The target is a DUF3782 domain-containing protein from Armatimonadetes bacterium CG07_land_8_20_14_0_80_40_9.

Target sequence: MAKSDLTTEVERLKKEFYQGMAELRESQKETGKRVRDLTDGWGKFVEGTVAPCIPKLFKKVGINVDFTAQNVEKTKDGEETEIDVLCTGKSKEGDIVIAVEVKTTLDESKVNDWMKRLKDFYKFFDEYKNYSLIGVIGGMKLSKGVVRFAEGKGLYVLTPSGDAVKLANKPKFKPRIWQ

Starting binder: MRKLEVDFEYTIDYEDEDLQLILSRARRIMRKIKNRLKDVFDVTIYTYIDDEKKQITFEIYLRAKEDEEDE

This is the structural model for those sequences.
């Protein structure tokens, strides 16, 4: 594709993006009832709630979070990945990237699926190749057995705590650093 | 060949009761654009919230693919 054709196409899509966001801004003027009718369920709310808690939780384990994003999506070479919450920060040992997945109901199968995506992390996010990757998984519903399973795989585990989330790991837990 | 790099950014104010709607609808908008561009660009989407200012920022980063399909 010629560079000039690509630039024209990008400008057209840029206008579409800003038009869509302007439409979103206008819809905010409507009542909370209409907002409730259009919103996703509890699972999407948990994703929006989890991200604000991460910096405080990880400061307690020696990581100073300096960037937090959610609903991260990446395409690379026709392949796609998603991360519910992605954070960067610093520890005594260097630069850290934290990848977080949250489920309504967490089981061992979902833990295993998340581990596969963590193994592929740097294929999509080579900009973080010099960061040490830490994996986090959480759920609104999970058993103590699933918590132990995920912890045994080297993951931090998030569980509900009042209106927020907490780390369910043992105090001396040391996370796996993914490659 | 030099890669084309383009950044989109939009910041919106929110009320706490609107947060879920904004996140859901914005994600849909950004995914539509991602799906149109993913064959030509590597696309990265970030969303982040400033809870003190009650602002959400949406970012899309486009990096044109190299001409590697000819390899």
């Amino acid at each position: 594709m010629a560079k000039s054709d690509l630039t024209t196409e990008v400008e057209r899509l840029k206008k579409e993006f800003y038009q869509g966001m302007a439409e979103l801004r206008e819809s905010q003027k409507e009542t909370g009832k209409r907002v409730r009718d259009l919103t996703d369920g509890w699972g999407k709310f948990v994703e929006g709630t989890v991200a604000p808690c991460i910096p405080k939780l990880f400061k307690k384990v020696g990581i100073n979070v300096d960037f937090t994003a959610q609903n991260v999506e990446k395409t690379k070479d026709g392949e796609e990945t998603e991360i519910d919450v992605l954070c960067t920060g610093k520890s005594k040992e260097g630069d850290i990237v934290i990848a977080v997945e949250v489920k309504t109901t967490l089981d061992e199968s979902k833990v295993n699926d998340w581990m596969k995506r963590l193994k592929d992390f740097y294929k999509f996010f080579d900009e973080y190749k010099n960061y040490s990757l830490i994996g986090v998984i959480g759920g609104m519903k999970l058993s103590k057995g699933v918590v132990r399973f995920a912890e045994g795989k080297g993951l931090y585990v998030l569980t509900p705590s009042g209106d927020a989330v907490k780390l369910a790991n043992k105090p001396k837990f040391k996370p796996r650093i993914w490659q | 060949m030099r890669k084309l790099e383009v950044d989109f950014e939009y910041t919106i104010d929110y009320e706490d009761e609107d947060l879920q709607l904004i996140l859901s609808r914005a994600r849909r908008i950004m995914r539509k654009i991602k799906n149109r561009l993913k064959d030509v660009f590597d696309v990265t989407i970030y969303t982040y919230i400033d809870d003190e200012k009650k602002q959400i920022t949406f970012e899309i980063y486009l990096r044109a693919k190299e001409d590697e399909e000819d390899e």

All structures and outcomes here are computed, and none has been tested experimentally.

## Candidate 1

Q: What do phenylalanine in place of Leu23 and isoleucine in place of Arg25 do in the binder's helix?

A: Predicted affinity falls sharply, and the model cannot place the binder reliably. Isoleucine cannot reproduce Arg25's hydrogen bond to target Ser27, though either mutation could be responsible.

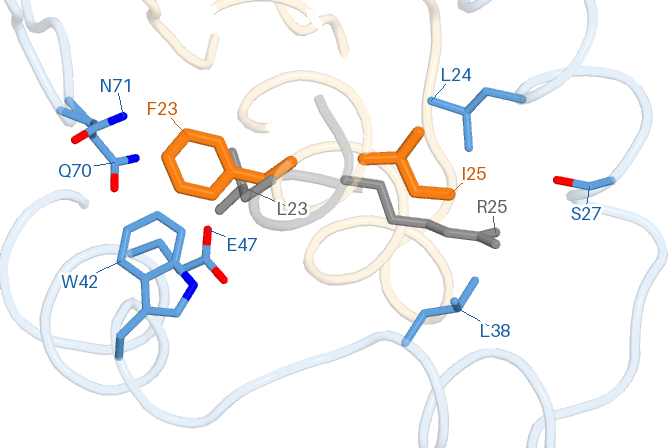
Binder Ile25 and Phe23 near target Leu24, Ser27 and Gln70, with old side chains gray, new ones orange and target residues blue. Dashes in these pictures mark polar contacts in a single prediction; some don't hold up in repeat predictions, and the text doesn't count them.

## Candidate 2

Q: How about asparagine in place of Arg31 and tyrosine in place of Arg36?

A: Binding is predicted to weaken, and the binder's placement is uncertain. Neutral side chains cannot form these helix arginines' salt bridges to target Glu73, Glu82 and Glu16, a likely cost.

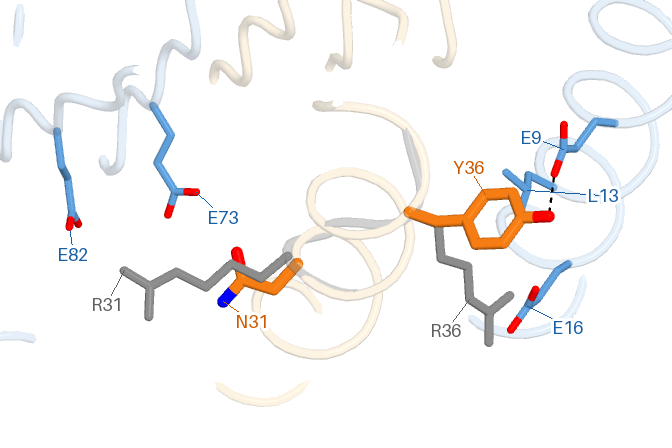
Binder Asn31 and Tyr36 with target Glu16, Glu73 and Glu82.

## Candidate 3

Q: What follows from asparagine in place of Asp18 and aspartate in place of Glu71, both in loops?

A: Predicted affinity rises, making this the working design. Neither position engages the target much. Binder Arg36 and Arg63 gain salt bridges to target Glu9 and Asp126, so the benefit may be indirect.

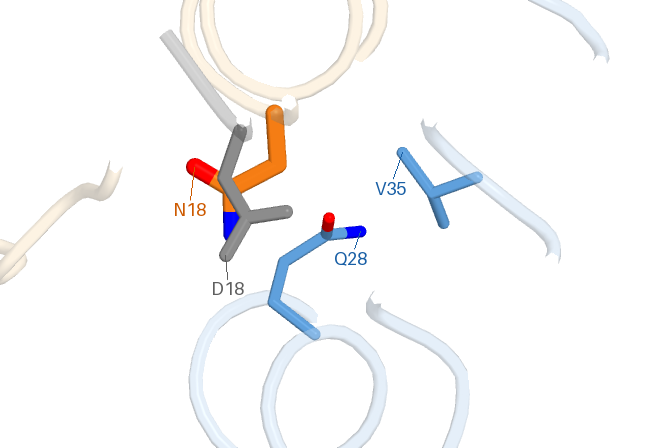
Binder Asn18 near target Gln28 and Val35.

## Candidate 4

Q: What about histidine in place of Tyr10 and lysine in place of Tyr46, on separate strands?

A: By the model, this candidate is less likely to bind. His10 loses target Tyr18 and Ala22, while Lys46 loses target Phe67, Ala69 and Tyr128. Both sites probably prefer a broad hydrophobic surface.

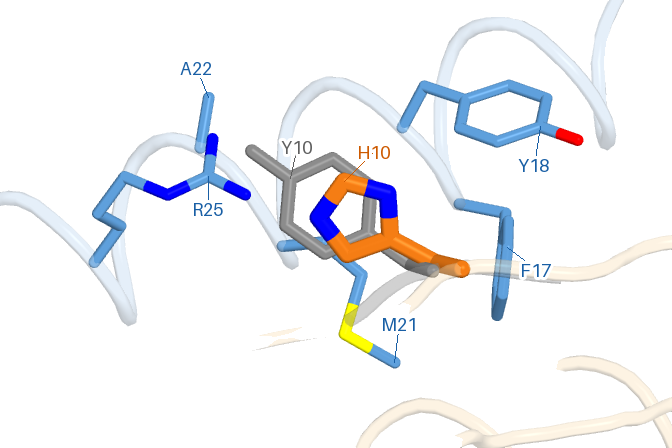
Binder His10 with target Phe17, Tyr18, Met21 and Arg25.

## Candidate 5

Q: And valine in place of Tyr10, with phenylalanine in place of Leu23?

A: Predicted affinity drops steeply, leaving no dependable complex. Valine is probably too short to span target Phe17, Tyr18 and Met21 as tyrosine does. Binder Phe23, shared with candidate 1, is also suspect.

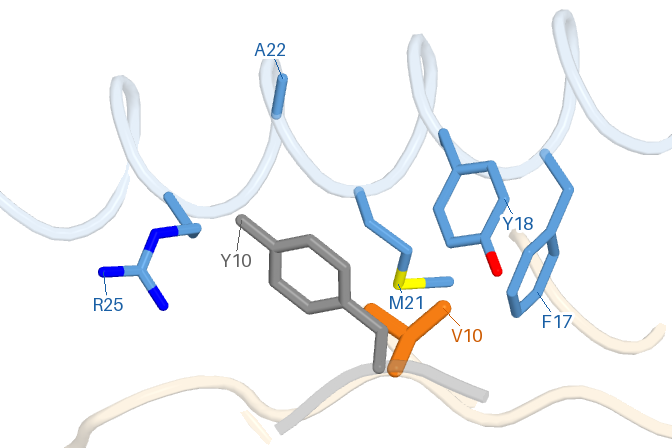
Binder Val10 with target Phe17, Tyr18 and Met21.

## Candidate 6

Q: What happens with serine in place of Ile12 and tyrosine in place of Arg25?

A: The pair is predicted to weaken binding greatly. Tyr25 keeps its contact with target Leu24, but Ser12, on the first strand, loses target Leu24 and Arg25. Lost hydrophobic cover may explain this.

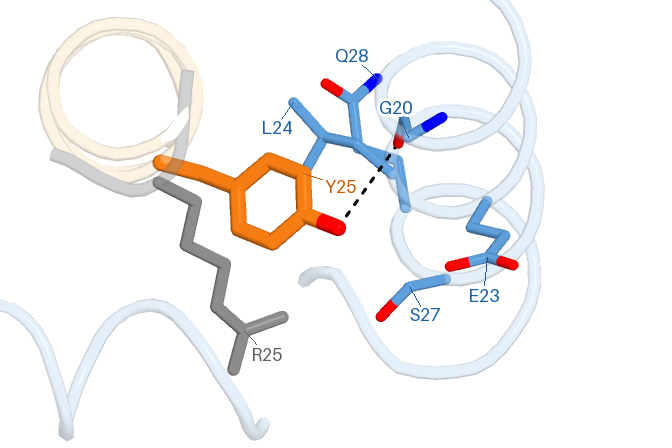
Binder Tyr25 near target Leu24 and Ser27.

## Candidate 7

Q: How does the binder take methionine in place of Leu4, serine in place of Ile45, glutamine in place of Tyr46 and arginine in place of Lys65?

A: Predicted affinity falls. Ser45 preserves backbone pairing with target Glu73, but Gln46 loses target Phe67 and Tyr128, and binder Arg31 loses its salt bridges. New contacts from both mutated loops apparently cannot compensate.

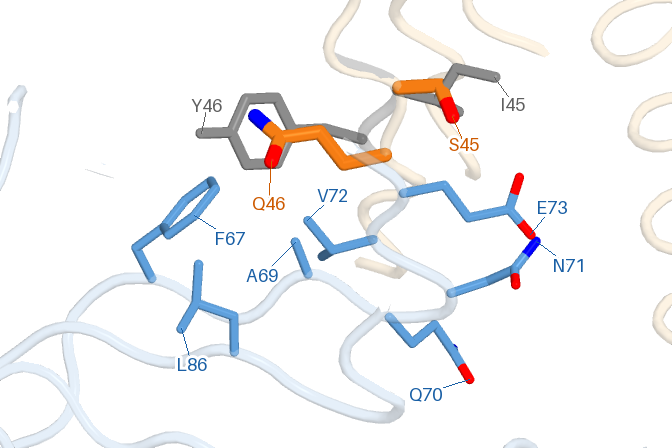
Binder Ser45 and Gln46 along target Phe67, Val72 and Glu73.

## Candidate 8

Q: Along the helix, what comes of serine in place of Gln20, tyrosine in place of Leu21 and arginine in place of Ser24?

A: This candidate is more likely to bind, by the model, and becomes the working design. Tyr21 trades target Val35 for Leu24 and a hydrogen bond to Ser27, which may help. Ser20 leaves target Lys44, and Arg24 only grazes the target.

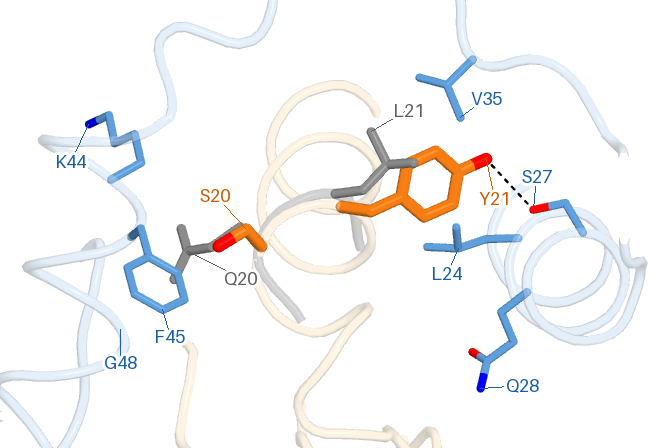
Binder Ser20 and Tyr21 near target Leu24, Ser27 and Lys44.

## Candidate 9

Q: What about glycine in place of Met1, isoleucine in place of Phe8, lysine in place of Arg31 and alanine in place of Lys38?

A: These mutations are predicted to weaken binding. Gly1 loses target Tyr131, and Ile8 swaps target Leu13 for Tyr18. Salt bridges to target Glu73, Glu82 and Glu80 vanish at binder positions 31 and 38, suggesting that positive charge alone is insufficient at 31.

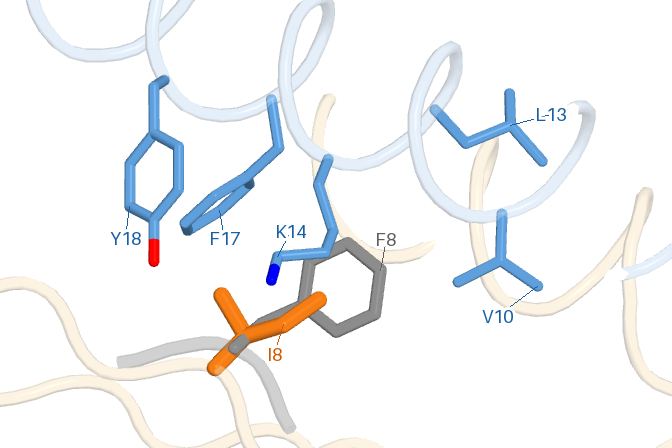
Binder Ile8 with target Leu13, Phe17 and Tyr18.

## Candidate 10

Q: On the second strand, how do phenylalanine in place of Tyr46 and valine in place of Tyr48 fare?

A: Predicted affinity rises, and both are carried forward. Phe46 still lies against target Phe67, Ala69, Val72 and Leu86 without the hydrogen bond to Tyr128, so the ring seems to matter more than the hydroxyl. Val48 keeps only target Phe67. The contacts do not readily explain the gain.

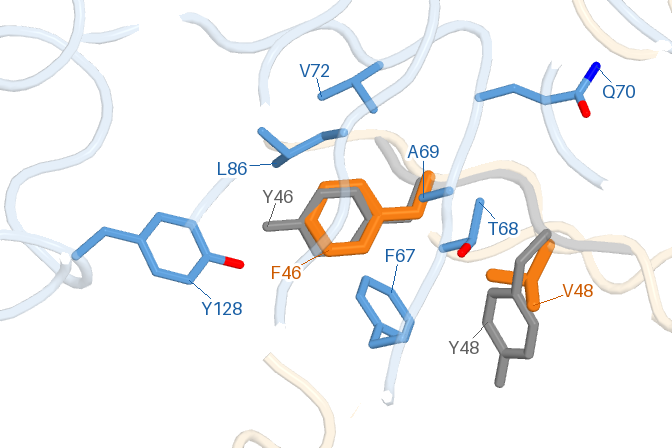
Binder Phe46 and Val48 with target Phe67, Val72 and Leu86.

## Candidate 11

Q: What follows from glutamine in place of Arg25, isoleucine in place of Met30, histidine in place of Phe46 and glutamate in place of Val48?

A: By the model, binding becomes far less likely, with no trustworthy arrangement. The old residues touch target Leu24, Met21 and the Phe67 patch, a greasy surface that probably suits histidine and glutamate poorly.

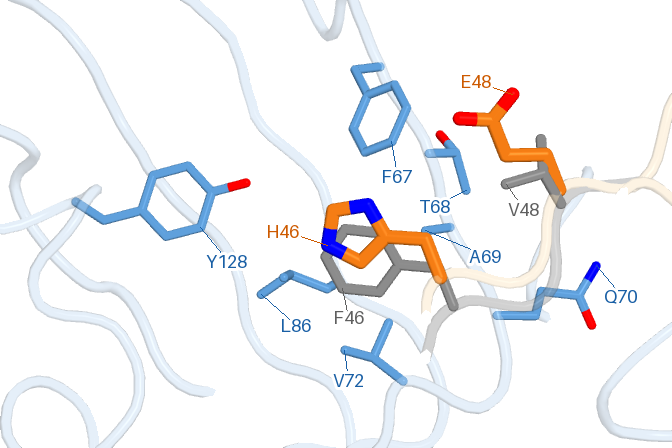
Binder His46 and Glu48 with target Phe67, Ala69 and Val72.

## Candidate 12

Q: How about phenylalanine in place of Asp16 and asparagine in place of Thr44?

A: Predicted affinity falls. Phe16, in a loop, merely brushes target Gly48. Asn44 loses threonine's hydrogen bond to target Lys74, perhaps loosening the paired strands.

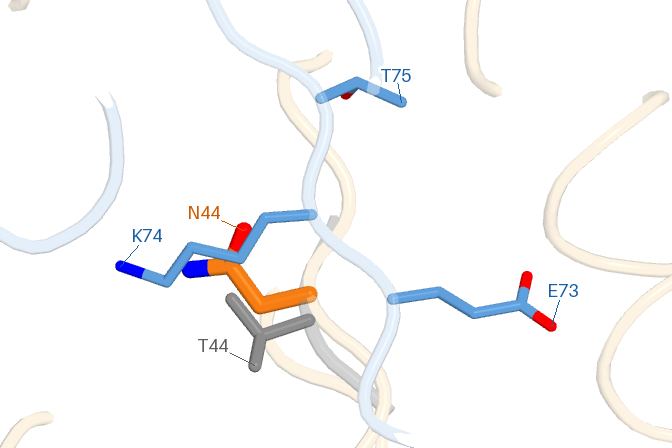
Binder Asn44 beside target Lys74.

## Candidate 13

Q: What of alanine in place of Leu23, tryptophan in place of Arg27, tyrosine in place of Phe41 and glutamate in place of Ile45?

A: A large fall in affinity is predicted, and the complex is uncertain. Tryptophan cannot supply Arg27's salt bridges to target Glu73 and Glu82, and binder Glu45 may repel that same Glu73.

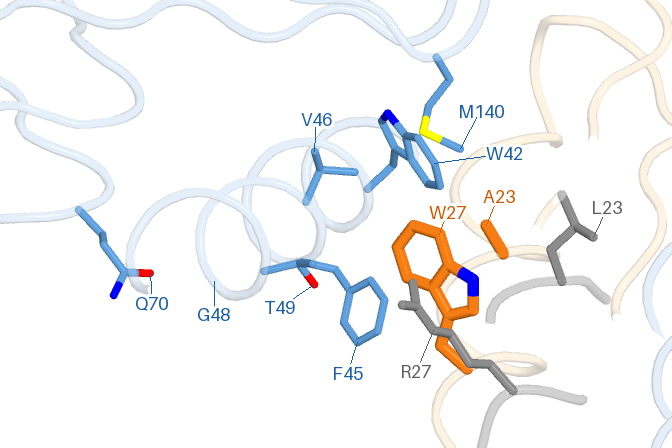
Binder Ala23 and Trp27 with target Trp42, Phe45 and Gln70.

## Candidate 14

Q: In the helix, what do arginine in place of Met30 and alanine in place of Lys38 do?

A: They are predicted to weaken binding severely. Arg30 leaves target Met21 for Asn71 and Glu73, while Ala38 loses the salt bridge to target Glu80. The new polar contacts seem a poor exchange.

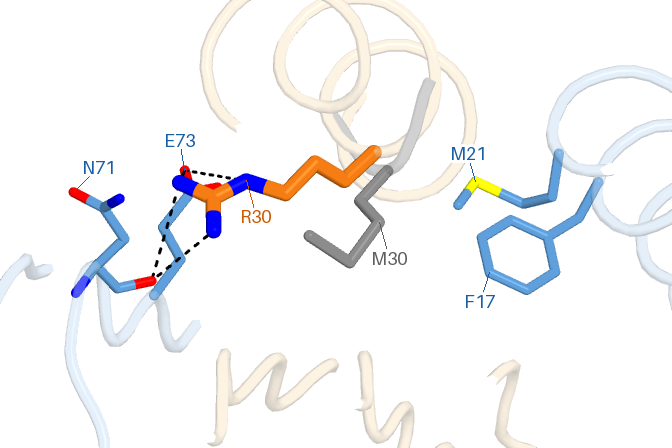
Binder Arg30 with target Met21, Asn71 and Glu73.

## Candidate 15

Q: What about arginine in place of Glu17, glutamate in place of Ile29, glutamine in place of Val43 and isoleucine in place of Lys65?

A: The model makes this candidate less likely to bind. The loop positions remain peripheral, and Gln43 still pairs with target Thr75. Glu29 puts charge against target Phe17, Gly20 and Met21, a plausible penalty.

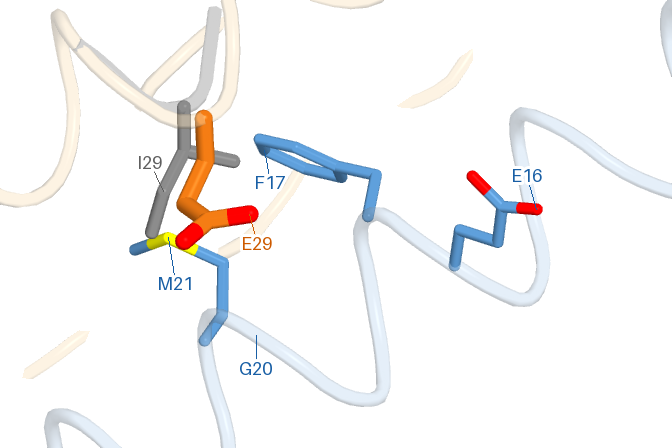
Binder Glu29 against target Phe17, Gly20 and Met21.

## Candidate 16

Q: What happens with leucine in place of Ile12 and isoleucine in place of Leu37?

A: Predicted affinity holds about level, and the working design stays. Leu12 shifts from target Leu24 to Arg25, and Ile37 retains target Leu13. Similar hydrophobic side chains appear interchangeable here.

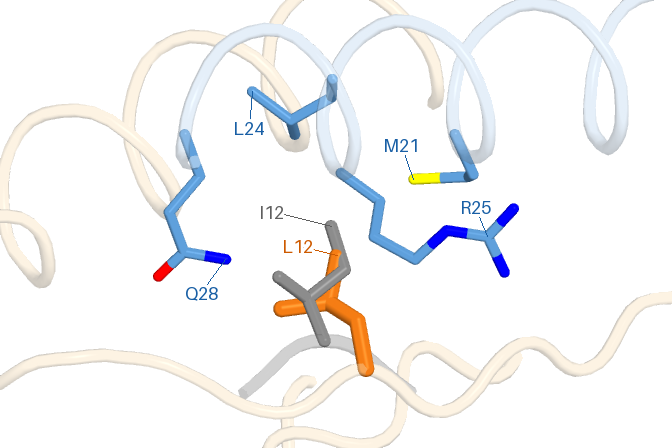
Binder Leu12 near target Leu24 and Arg25.

## Candidate 17

Q: How do lysine in place of Leu23, serine in place of Leu37, isoleucine in place of Thr47 and leucine in place of Ile60 fare?

A: They are predicted to strengthen binding and enter the working design. Where leucine hardly reached the target, Lys23 forms a salt bridge to target Glu47 and hydrogen bonds to Gln70 and Asn71, plausibly helping. Ile47 and Leu60 retain target Gln70 and Phe17, respectively, while Ser37 largely releases target Leu13.

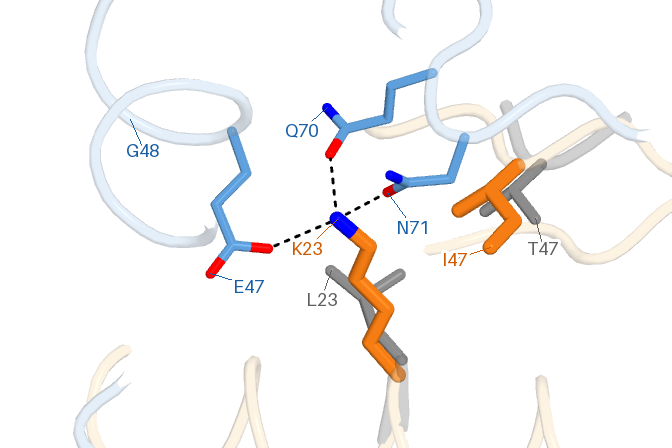
Binder Lys23 and Ile47 with target Glu47, Gln70 and Asn71.

## Candidate 18

Q: What comes of glutamate in place of Ala26 and isoleucine in place of Thr44?

A: Predicted affinity falls. Glu26 loses alanine's close fit to target Met21. Ile44 reaches target Glu127 but, like asparagine earlier, lacks the hydrogen bond to Lys74. Either loss could matter.

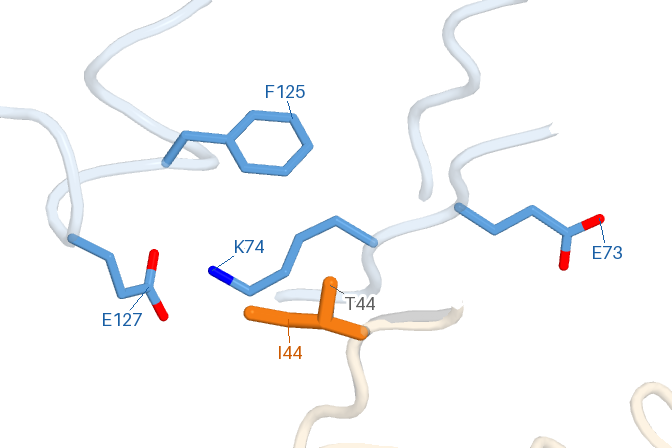
Binder Ile44 with target Lys74 and Glu127.

## What the predictions favor

Candidate 17, which carries the mutations of candidates 3, 8 and 10, is the best overall, with predicted affinity far above the start.

Final binder: MRKLEVDFEYTIDYEDENLSYIKRRARRIMRKIKNRSKDVFDVTIFIVIDDEKKQITFELYLRAKEDEEDD

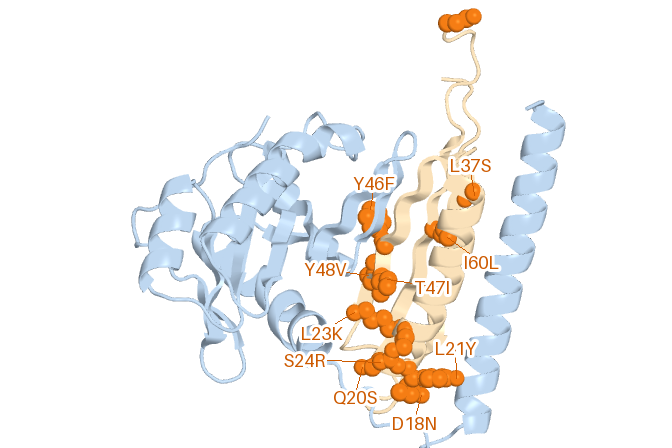
The final complex, target pale blue and binder pale orange, with mutated side chains as orange spheres.

The predictions favor hydrophobic cover for the target helix bearing Phe17, Met21 and Leu24, supplied by binder aromatics at 8 and 10, aliphatic residues at 12 and 29, small Ala26 and Met30. The binder's second strand pairs with target Gln70, Glu73 and Thr75, with Thr44 hydrogen bonding to target Lys74 and Phe46 covering the target's Phe67 patch.

The target's acidic residues appear to want positive partners: binder Lys23 for Glu47, Arg27 and Arg31 around Glu73 and Glu82, Lys34 and Lys38 for Glu80, and Arg36 for Glu16.

Although mutations were only tried in combination, the predictions argue against removing those charges, shrinking Tyr10, replacing Thr44, putting phenylalanine at 23, or placing polar or charged residues at binder positions 12, 26, 29, 30 and 46.